The target is the KARI N-terminal Rossmann domain-containing protein from Methanomicrobium.

Target sequence: MINRDVLSDYFAQNCGGRIAGVIGYGAEGAVCAECLRGAGINAVVGVRPGPSWERASTAGFEVYFISDAVAMSDIVLITHPPAIFEAIFPRFVRPFLRAGQELWFLDSNCLLLLHPDCPRRDEFALPEGVKIRIVGTDDFC

Starting nanobody binder (VHH), numbered sequentially along the chain: QVQLVETGGGLVQPGGSLRLSCTASGFTLSDYWMTWYRQAPGKQRELVAVILSDDGYTNYTDSVRGRFTISRDNTKNMVYLQMNSLKPEDTAVYYCNVDGSGSWGQGTQVTVSS

In silico complex, binder last:
């Protein structure tokens, strides 16, 4: 995980004026949400009802079902490791993406599933107009 | 409060099998995404398996695919990890977790050694 101060600066430089949807609220998701808030970014949390929902709500974030957080956000930040991303993306993320959104990843290994040569590419194909970024980098993929 | 208890670990020879169990206080496990993570000494905790609440879809990290099976028994409110063809690199403390929550139990030790 990137240093918190570095991450907050990164978010301040790259997210301003937009809604960031933090998908997942484990250790990495919580840090991202806190750093977004610390950077003055309007951040919402997308999770299933349960302990993650309770923790995020207690921490003062607006919490939504994953699909709602995806639909309302300008930046969709995936905080899960690849195997969870693989499980949830076709079900709760991809159907709710729209043109103009940015899809951001903490774990660059998630991008292996998005590669055009991936056997499951139809399940992971992005809508046109969605840009991809790895957190901590200067350019879109 | 969510309290998770892992059991079923032990010492086993390479090629052997173990079944881990996870129970939780105060809620129905089948309503939630459940995961197994593991942590070997000096390493970061890593995802092993996930089972989704919605349709029971399962997924695994590549190093265990085909050898480990996550499942649940709704009548007993339990989640399991069946580990077959165990290898020395599977040696770790194993934790179950709810929907990637920040709370971890004590875990259960699995040691694969000849």
């Amino acid at each position: 995980m990137i240093n918190r101060d570095v991450l907050s600066d990164y978010f301040a430089q790259n997210c301003g004026g937009r809604i960031a949807g933090v998908i997942g609220y484990g250790a990495e998701g919580a840090v991202c949400a806190e750093c977004l808030r610390g950077a003055g970014i309007n951040a919402v949390v997308g999770v299933r009802p349960g302990p993650s929902w309770e923790r995020a709500s207690t921490a003062g974030f607006e919490v939504y079902f994953i699909s709602d957080a995806v639909a309302m956000s300008d930046i969709v930040l995936i905080t899960h490791p690849p195997a969870i991303f693989e499980a949830i993306f076709p079900r709760f993320v991809r159907p709710f993406l729209r043109a103009g959104q940015e899809l951001w990843f903490l774990d660059s290994n998630c991008l292996l599933l998005l590669h055009p040569d991936c056997p499951r590419r139809d399940e992971f194909a992005l809508p046109e107009g969605v840009k991809i970024r790895i957190v901590g980098t200067d350019d879109f993929c | 409060q969510v309290q998770l208890v892992e059991t079923g670990g032990g010492l086993v020879q390479p090629g052997g099998s173990l079944r881990l169990s996870c129970t939780a206080s105060g809620f129905t496990l089948s309503d939630y995404w459940m995961t197994w993570y593991r942590q070997a000494p000096g390493k970061q905790r890593e995802l092993v398996a996930v089972i989704l609440s919605d349709d029971g879809y399962t997924n695994y990290t590549d190093s265990v695919r085909g050898r480990f099976t996550i499942s649940r028994d709704n009548t007993k409110n339990m989640v399991y990890l069946q580990m077959n063809s165990l290898k020395p690199e599977d040696t770790a403390v194993y934790y179950c977790n709810v929907d990637g929550s920040g709370s971890w139990g004590q875990g259960t030790q699995v040691t694969v050694s000849s």

All structures here are modelled, and every effect on binding is computed from them rather than measured.

Problem. What is the expected affinity change for the binder's G100D variant?

Solution. A large predicted increase. In CDR3, G100 only grazes the target's G26 and S52, whereas D100 rests against the target's I84. That pairing of an acid with a hydrophobic side chain explains little, but new bonds appear elsewhere. The binder's D99 forms a salt bridge with target R48, and its D31 and S101 gain backbone hydrogen bonds to target R48 and R55, respectively. Replacing flexible glycine may settle the loop into a better position. This variant becomes the working design.

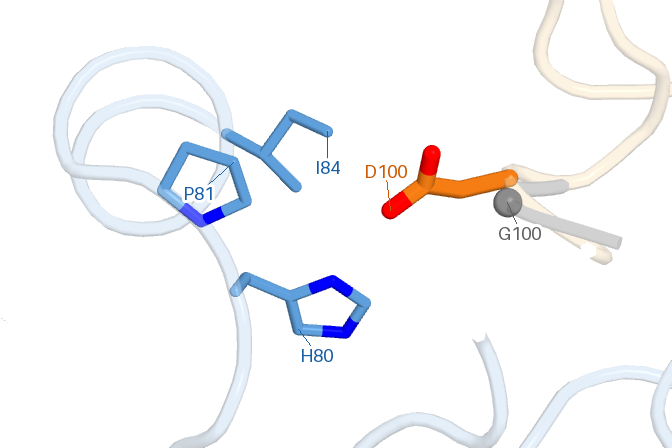
G100D beside target H80, P81 and I84, with the old side chain in gray, the new one in orange and target residues in blue. Only one of the repeated predictions is pictured each time, with dashes for its possible hydrogen bonds; the text counts only contacts that most of the models share.

Problem. Assume W33N+S101D were introduced. Is binding to the target predicted to drop?

Solution. Yes, and steeply. In the working design, W33 of CDR1 lies against the target's R48, I66, I88 and F92, while S101 of CDR3 makes the backbone hydrogen bond to target R55. The variant cannot be placed reliably, so its contacts are unknown. Small, polar asparagine seems a poor cover for a largely hydrophobic patch, but this step cannot separate the two substitutions. Neither is kept.

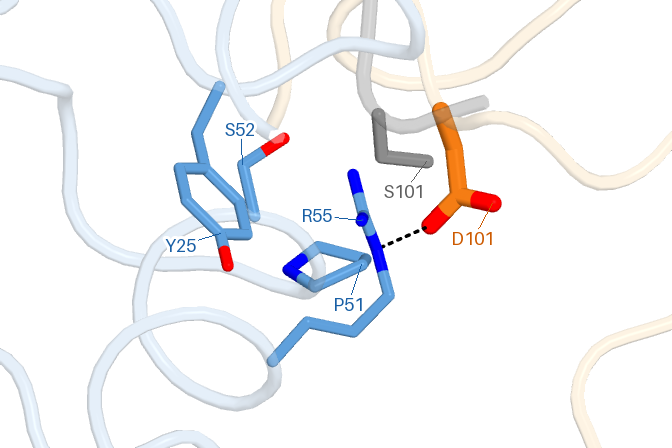
S101D with target Y25, P51, S52 and R55.

Problem. Assess whether D100G+S101D is predicted to damage binding to the target.

Solution. It is; modelled binding suffers. Binder position 100 leaves the target's I84 and, as glycine, only brushes S52. D101 touches the target's G26 but lacks the serine's bond to R55. The binder also loses the salt bridge from D99 to target R48 and the contact from F27 to target P51. Moving the acid one place along the loop does not appear to reproduce its effect, and the working design stays.

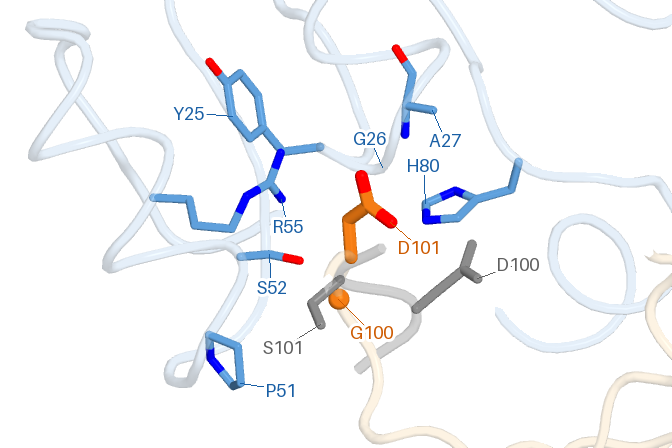
D100G+S101D with target Y25, G26, A27, P51, S52, R55 and H80.

Problem. For predicted binding to the target, is Y32I+N59D an upgrade or a downgrade?

Solution. A major downgrade. The binder's Y32, in CDR1, had rested on target P51. Its N59, in CDR2, had touched target A83 and hydrogen-bonded to both that residue's backbone and E86. No trustworthy arrangement emerges for the variant. Aspartate lacks asparagine's hydrogen-bond donor and could repel E86, though the lost tyrosine ring may also matter. The pair is dropped.

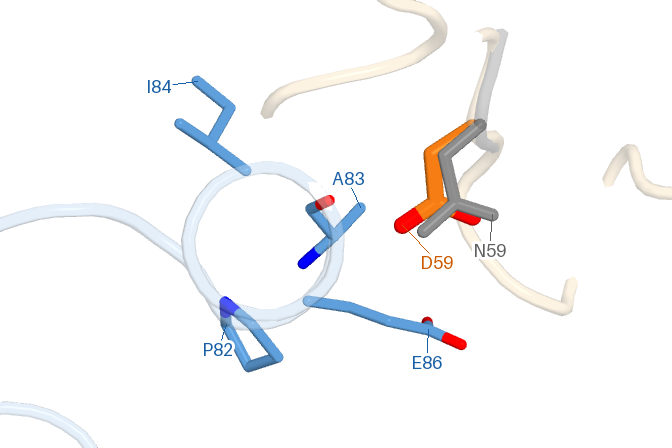
N59D, laid onto the earlier design's pose, with target P82, A83, I84 and E86.

Problem. What is the expected affinity change for the W33Q variant?

Solution. A large predicted decrease. Where tryptophan covered the target's R48, I66, I88 and F92, glutamine makes only glancing contact with R48, I84 and I88. The binder gains salt bridges, from D54 to target R91 and from R65 to target E86, but its F27, D31 and Y57 all lose interactions. Since this substitution comes alone, it suggests that extra charge pairs at the edge cannot replace the tryptophan's broad nonpolar face. W33 stays.

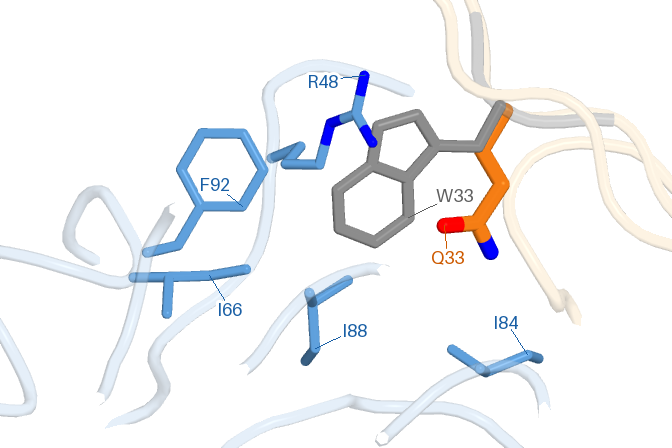
W33Q with target R48, I66, I84, I88 and F92.

Problem. Assume W33D+D99W were introduced. Is binding predicted to drop?

Solution. Yes, it is predicted to drop. The binder's D33 forms a salt bridge with target R48 but gives up the hydrophobic patch. W99 loses the aspartate's bridge to R48 and its backbone bond to target S52, and merely skims R48, S52, H80 and I84. Binder V50 also parts from I84. The fall is milder than with W33Q, perhaps because R48 still has an acidic partner here, but the relocated tryptophan finds no snug fit. Neither substitution is retained.

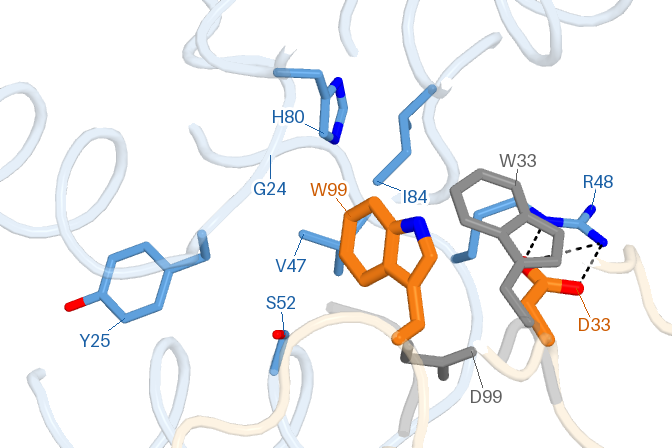
W33D+D99W with target G24, Y25, V47, R48, S52, H80 and I84.

Problem. Assess whether S53T+D99H is predicted to damage binding.

Solution. It is; modelled binding suffers badly. Both original residues engage the target's R48, S53 of CDR2 through a hydrogen bond and D99 through a salt bridge. Threonine keeps a hydroxyl but adds a branch, while histidine removes the negative charge. Either might disturb the fit around the arginine, and the variant's placement is too uncertain to tell which. The working design is unchanged.

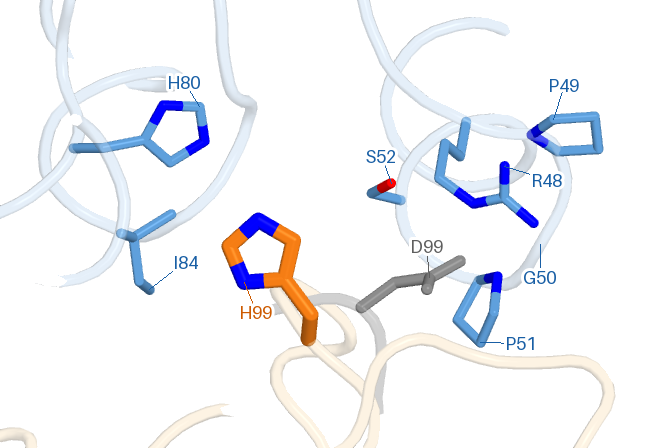
D99H with target R48, P49, G50, P51, S52, H80 and I84.

Problem. Is the W33Y variant a predicted upgrade or downgrade?

Solution. A severe downgrade. Tyrosine still lies against the target's R48 and picks up I84, but it no longer reaches I66, I88 or F92. Binder D54 gains a salt bridge to target R91, while D99 loses its bridge to R48. An aromatic ring alone therefore seems insufficient, and the patch probably needs the width of tryptophan's fused rings. W33 remains.

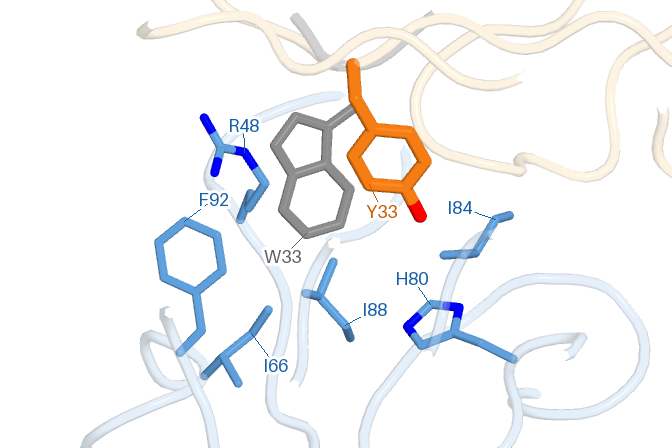
W33Y with target R48, I66, H80, I84, I88 and F92.

Problem. What is the expected affinity change for S53W+S101K?

Solution. A large predicted decrease. The model finds no dependable way to seat this variant. Tryptophan removes the small hydroxyl that bonded to the target's R48 and adds considerable bulk. Lysine brings a positive charge to the binder position that bonded to target R55. Crowding and repulsion are both plausible causes, and the pair is discarded.

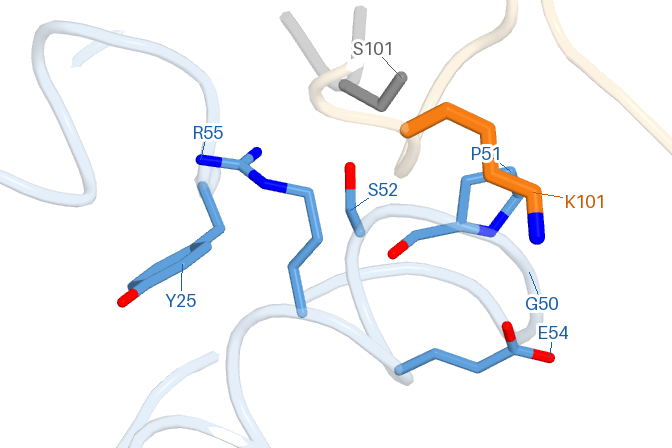
S101K, laid onto the earlier design's pose, with target Y25, G50, P51, S52, E54 and R55.

Problem. Assume D100Y were introduced. Is binding predicted to drop?

Solution. Yes, sharply. Tyrosine keeps the contact with the target's I84 and adds H80, which looks attractive locally. However, binder D31 and D99 lose their bonds to target R48, and F27 leaves target P51. The ring may gain its own contact by displacing the surrounding loops. D100 is retained.

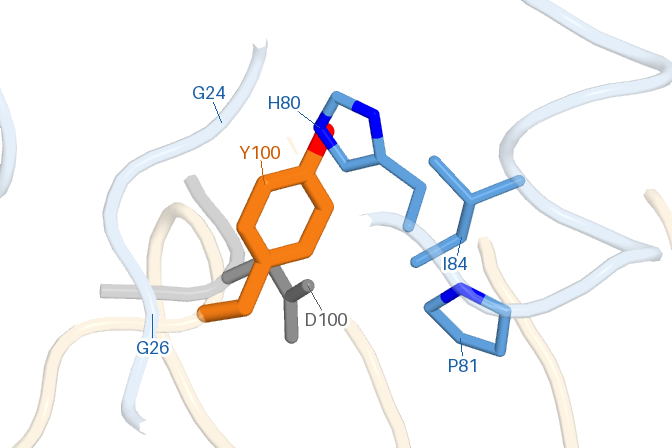
D100Y with target G24, G26, H80, P81 and I84.

Problem. Assess whether D100F is predicted to damage binding.

Solution. It is, heavily. Phenylalanine might seem a natural neighbour for the target's I84, yet the variant yields no credible complex. Together with the glycine and tyrosine results, this suggests that binder position 100 suits a compact acidic side chain better than an aromatic ring or none at all. The working design keeps its aspartate.

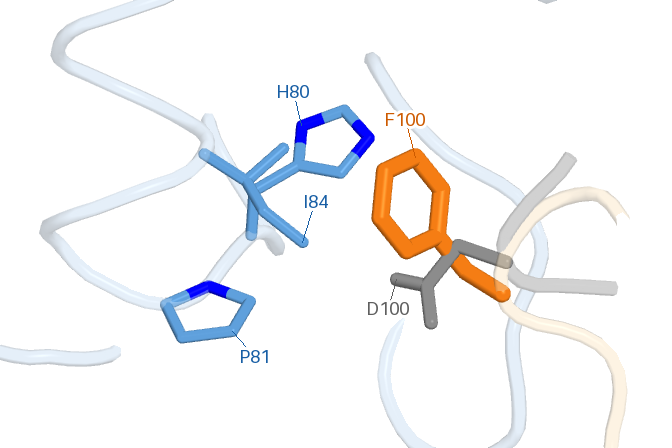
D100F with target H80, P81 and I84.

Problem. For predicted binding, is S101A an upgrade or a downgrade?

Solution. A downgrade. The binder's A101 preserves the backbone hydrogen bond to target R55, and the other contacts hold as well, so they do not explain the loss. A polar side chain may simply sit better near the arginine. Alanine is not adopted.

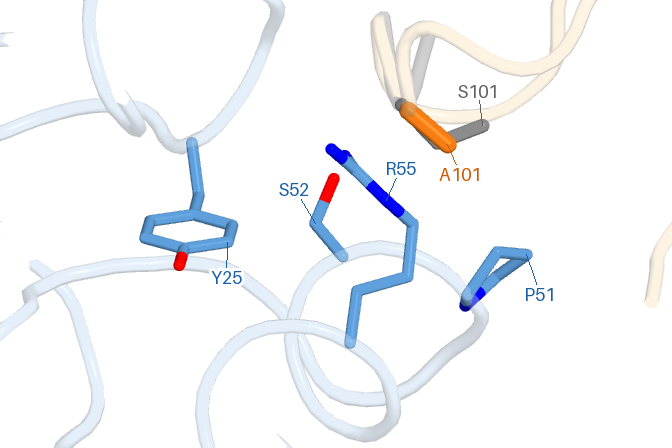
S101A with target Y25, P51, S52 and R55.

Problem. What is the expected affinity change for D99M+S101D?

Solution. A large predicted increase. Binder position 99 gives up its bonds to the target's R48 and S52, and methionine settles against hydrophobic I84 instead. D101 rests on target P51 and forms a salt bridge with R55. Between them, binder D100 now touches target G24, hydrogen-bonds to H80 and makes a backbone bond to R55. These gains appear to outweigh lost contacts at binder F27, D31 and W33.

S101D earlier appeared in two losing pairs, but those also removed W33 or D100. Here CDR3 seems to rearrange as a unit, and neither substitution can take sole credit. Both enter the working design.

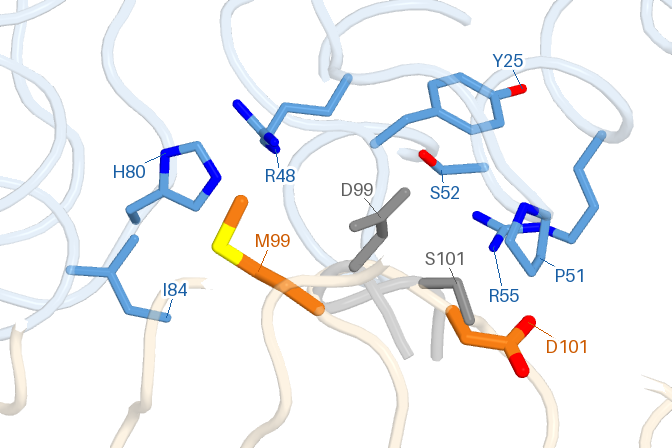
D99M+S101D with target Y25, R48, P51, S52, R55, H80 and I84.

Problem. Assume D100G+D101S were introduced. Is binding predicted to drop?

Solution. Yes, by a wide margin. G100 makes backbone bonds to the target's S52 and R55, but loses the aspartate's contacts with G24 and Y25 and its hydrogen bond to H80. S101 stays on target P51 without the salt bridge to R55. What remains is the starting binder with only D99M, so the methionine apparently needs one or both acidic neighbours for the full benefit. Both aspartates stay.

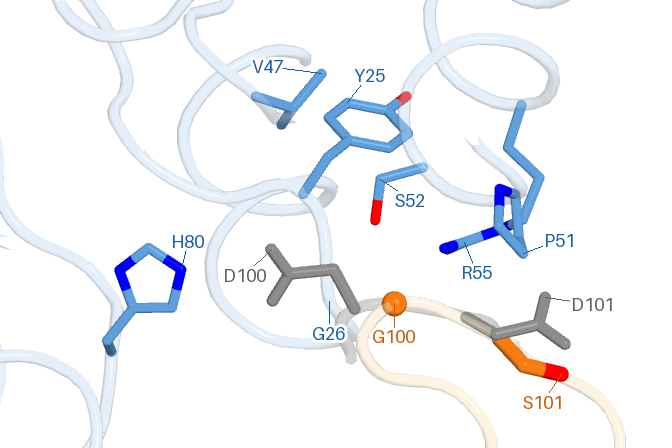
D100G+D101S with target Y25, G26, V47, P51, S52, R55 and H80.

Problem. Assess whether V50I+G102E is predicted to damage binding.

Solution. It isn't; modelled binding improves. In CDR3, G102 hardly reached the target's R55, whereas E102 lies along G26, A27 and R55 and hydrogen-bonds to the backbone of A27. A carboxylate is well suited to accepting such a bond. In CDR2, V50 sat against target I84, but I50 only skims A83 and I84. Binder M99 gains contact with target R48, while V98 leaves P51 and D101 loses its salt bridge. The contacts point toward the glutamate, although no variant tests it alone. Both substitutions are carried forward.

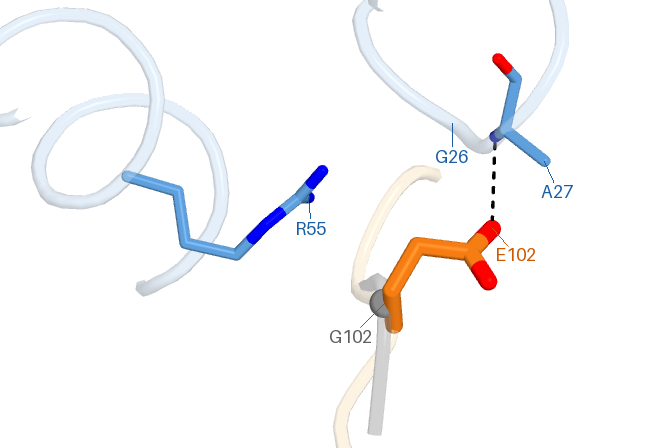
G102E with target G26, A27 and R55.

Problem. Is D55A+D100G a predicted upgrade or downgrade?

Solution. A steep downgrade. Alanine removes the acid in CDR2 that paired with the target's R91, and glycine removes the side chain that reached G24, Y25 and H80. The resulting complex is too uncertain to read. Losing anchors in separate loops probably explains the fall, though their shares are unknown. The working design stands.

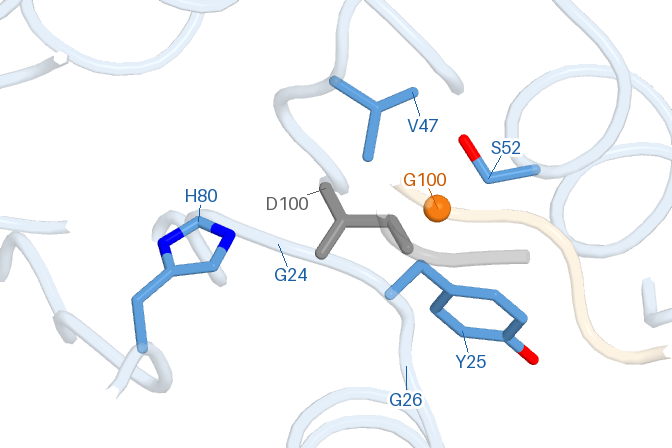
D100G, laid onto the earlier design's pose, with target G24, Y25, G26, V47, S52 and H80.

Problem. What is the expected affinity change for Y57K+N59I?

Solution. A large predicted decrease. In CDR2, Y57 rested on the target's A87, whereas K57 brings a positive charge close to target R91 and R120. I59 touches target A83, E86 and A87 but cannot make the asparagine's hydrogen bonds to A83 and E86. Binder D100 also loses contact with target G24. Repulsion and lost hydrogen bonding could both contribute, and neither substitution is kept.

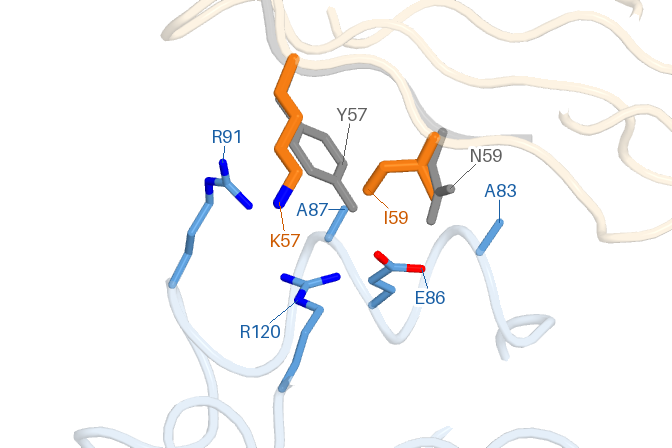
Y57K+N59I with target A83, E86, A87, R91 and R120.

The best design overall is V50I+D99M+G100D+S101D+G102E. It is predicted to bind far better than the starting nanobody, and its interface is modelled with confidence.

Final sequence: QVQLVETGGGLVQPGGSLRLSCTASGFTLSDYWMTWYRQAPGKQRELVAIILSDDGYTNYTDSVRGRFTISRDNTKNMVYLQMNSLKPEDTAVYYCNVMDDESWGQGTQVTVSS

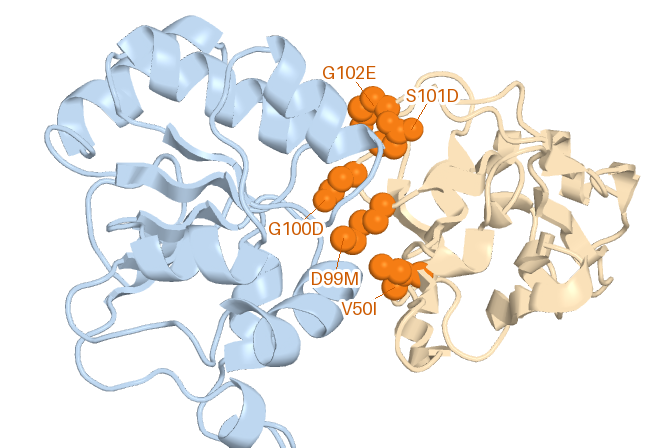
The whole final complex, with the target in pale blue, the binder in pale orange and side chains that differ from the start as orange spheres.

Against this target, the predictions favor a hydrophobic centre surrounded by acidic and hydrogen-bonding groups. The centre needs tryptophan at binder position 33, which in the final model covers the target's R48, A87, I88, R91 and F92. Flexible, nonpolar M99 and framework L47 meet target I84, while binder L52 and Y57 rest on A87. In CDR2, S53 and D54 hold target R48, D55 pairs with R91, and the amide of N59 bonds to A83 and E86. In CDR3, they favor an acidic run, with compact D100 at target G24, Y25 and H80, D101 against P51, and E102 along G26, A27 and R55.

The predictions argue against anything smaller at binder position 33 and against glycine or an aromatic ring at 100. With less certainty, because these substitutions come in pairs, they also disfavor lysine near the target's arginines, added bulk at 53, rings at 99, and loss of the amide at 59 or the acid at 55.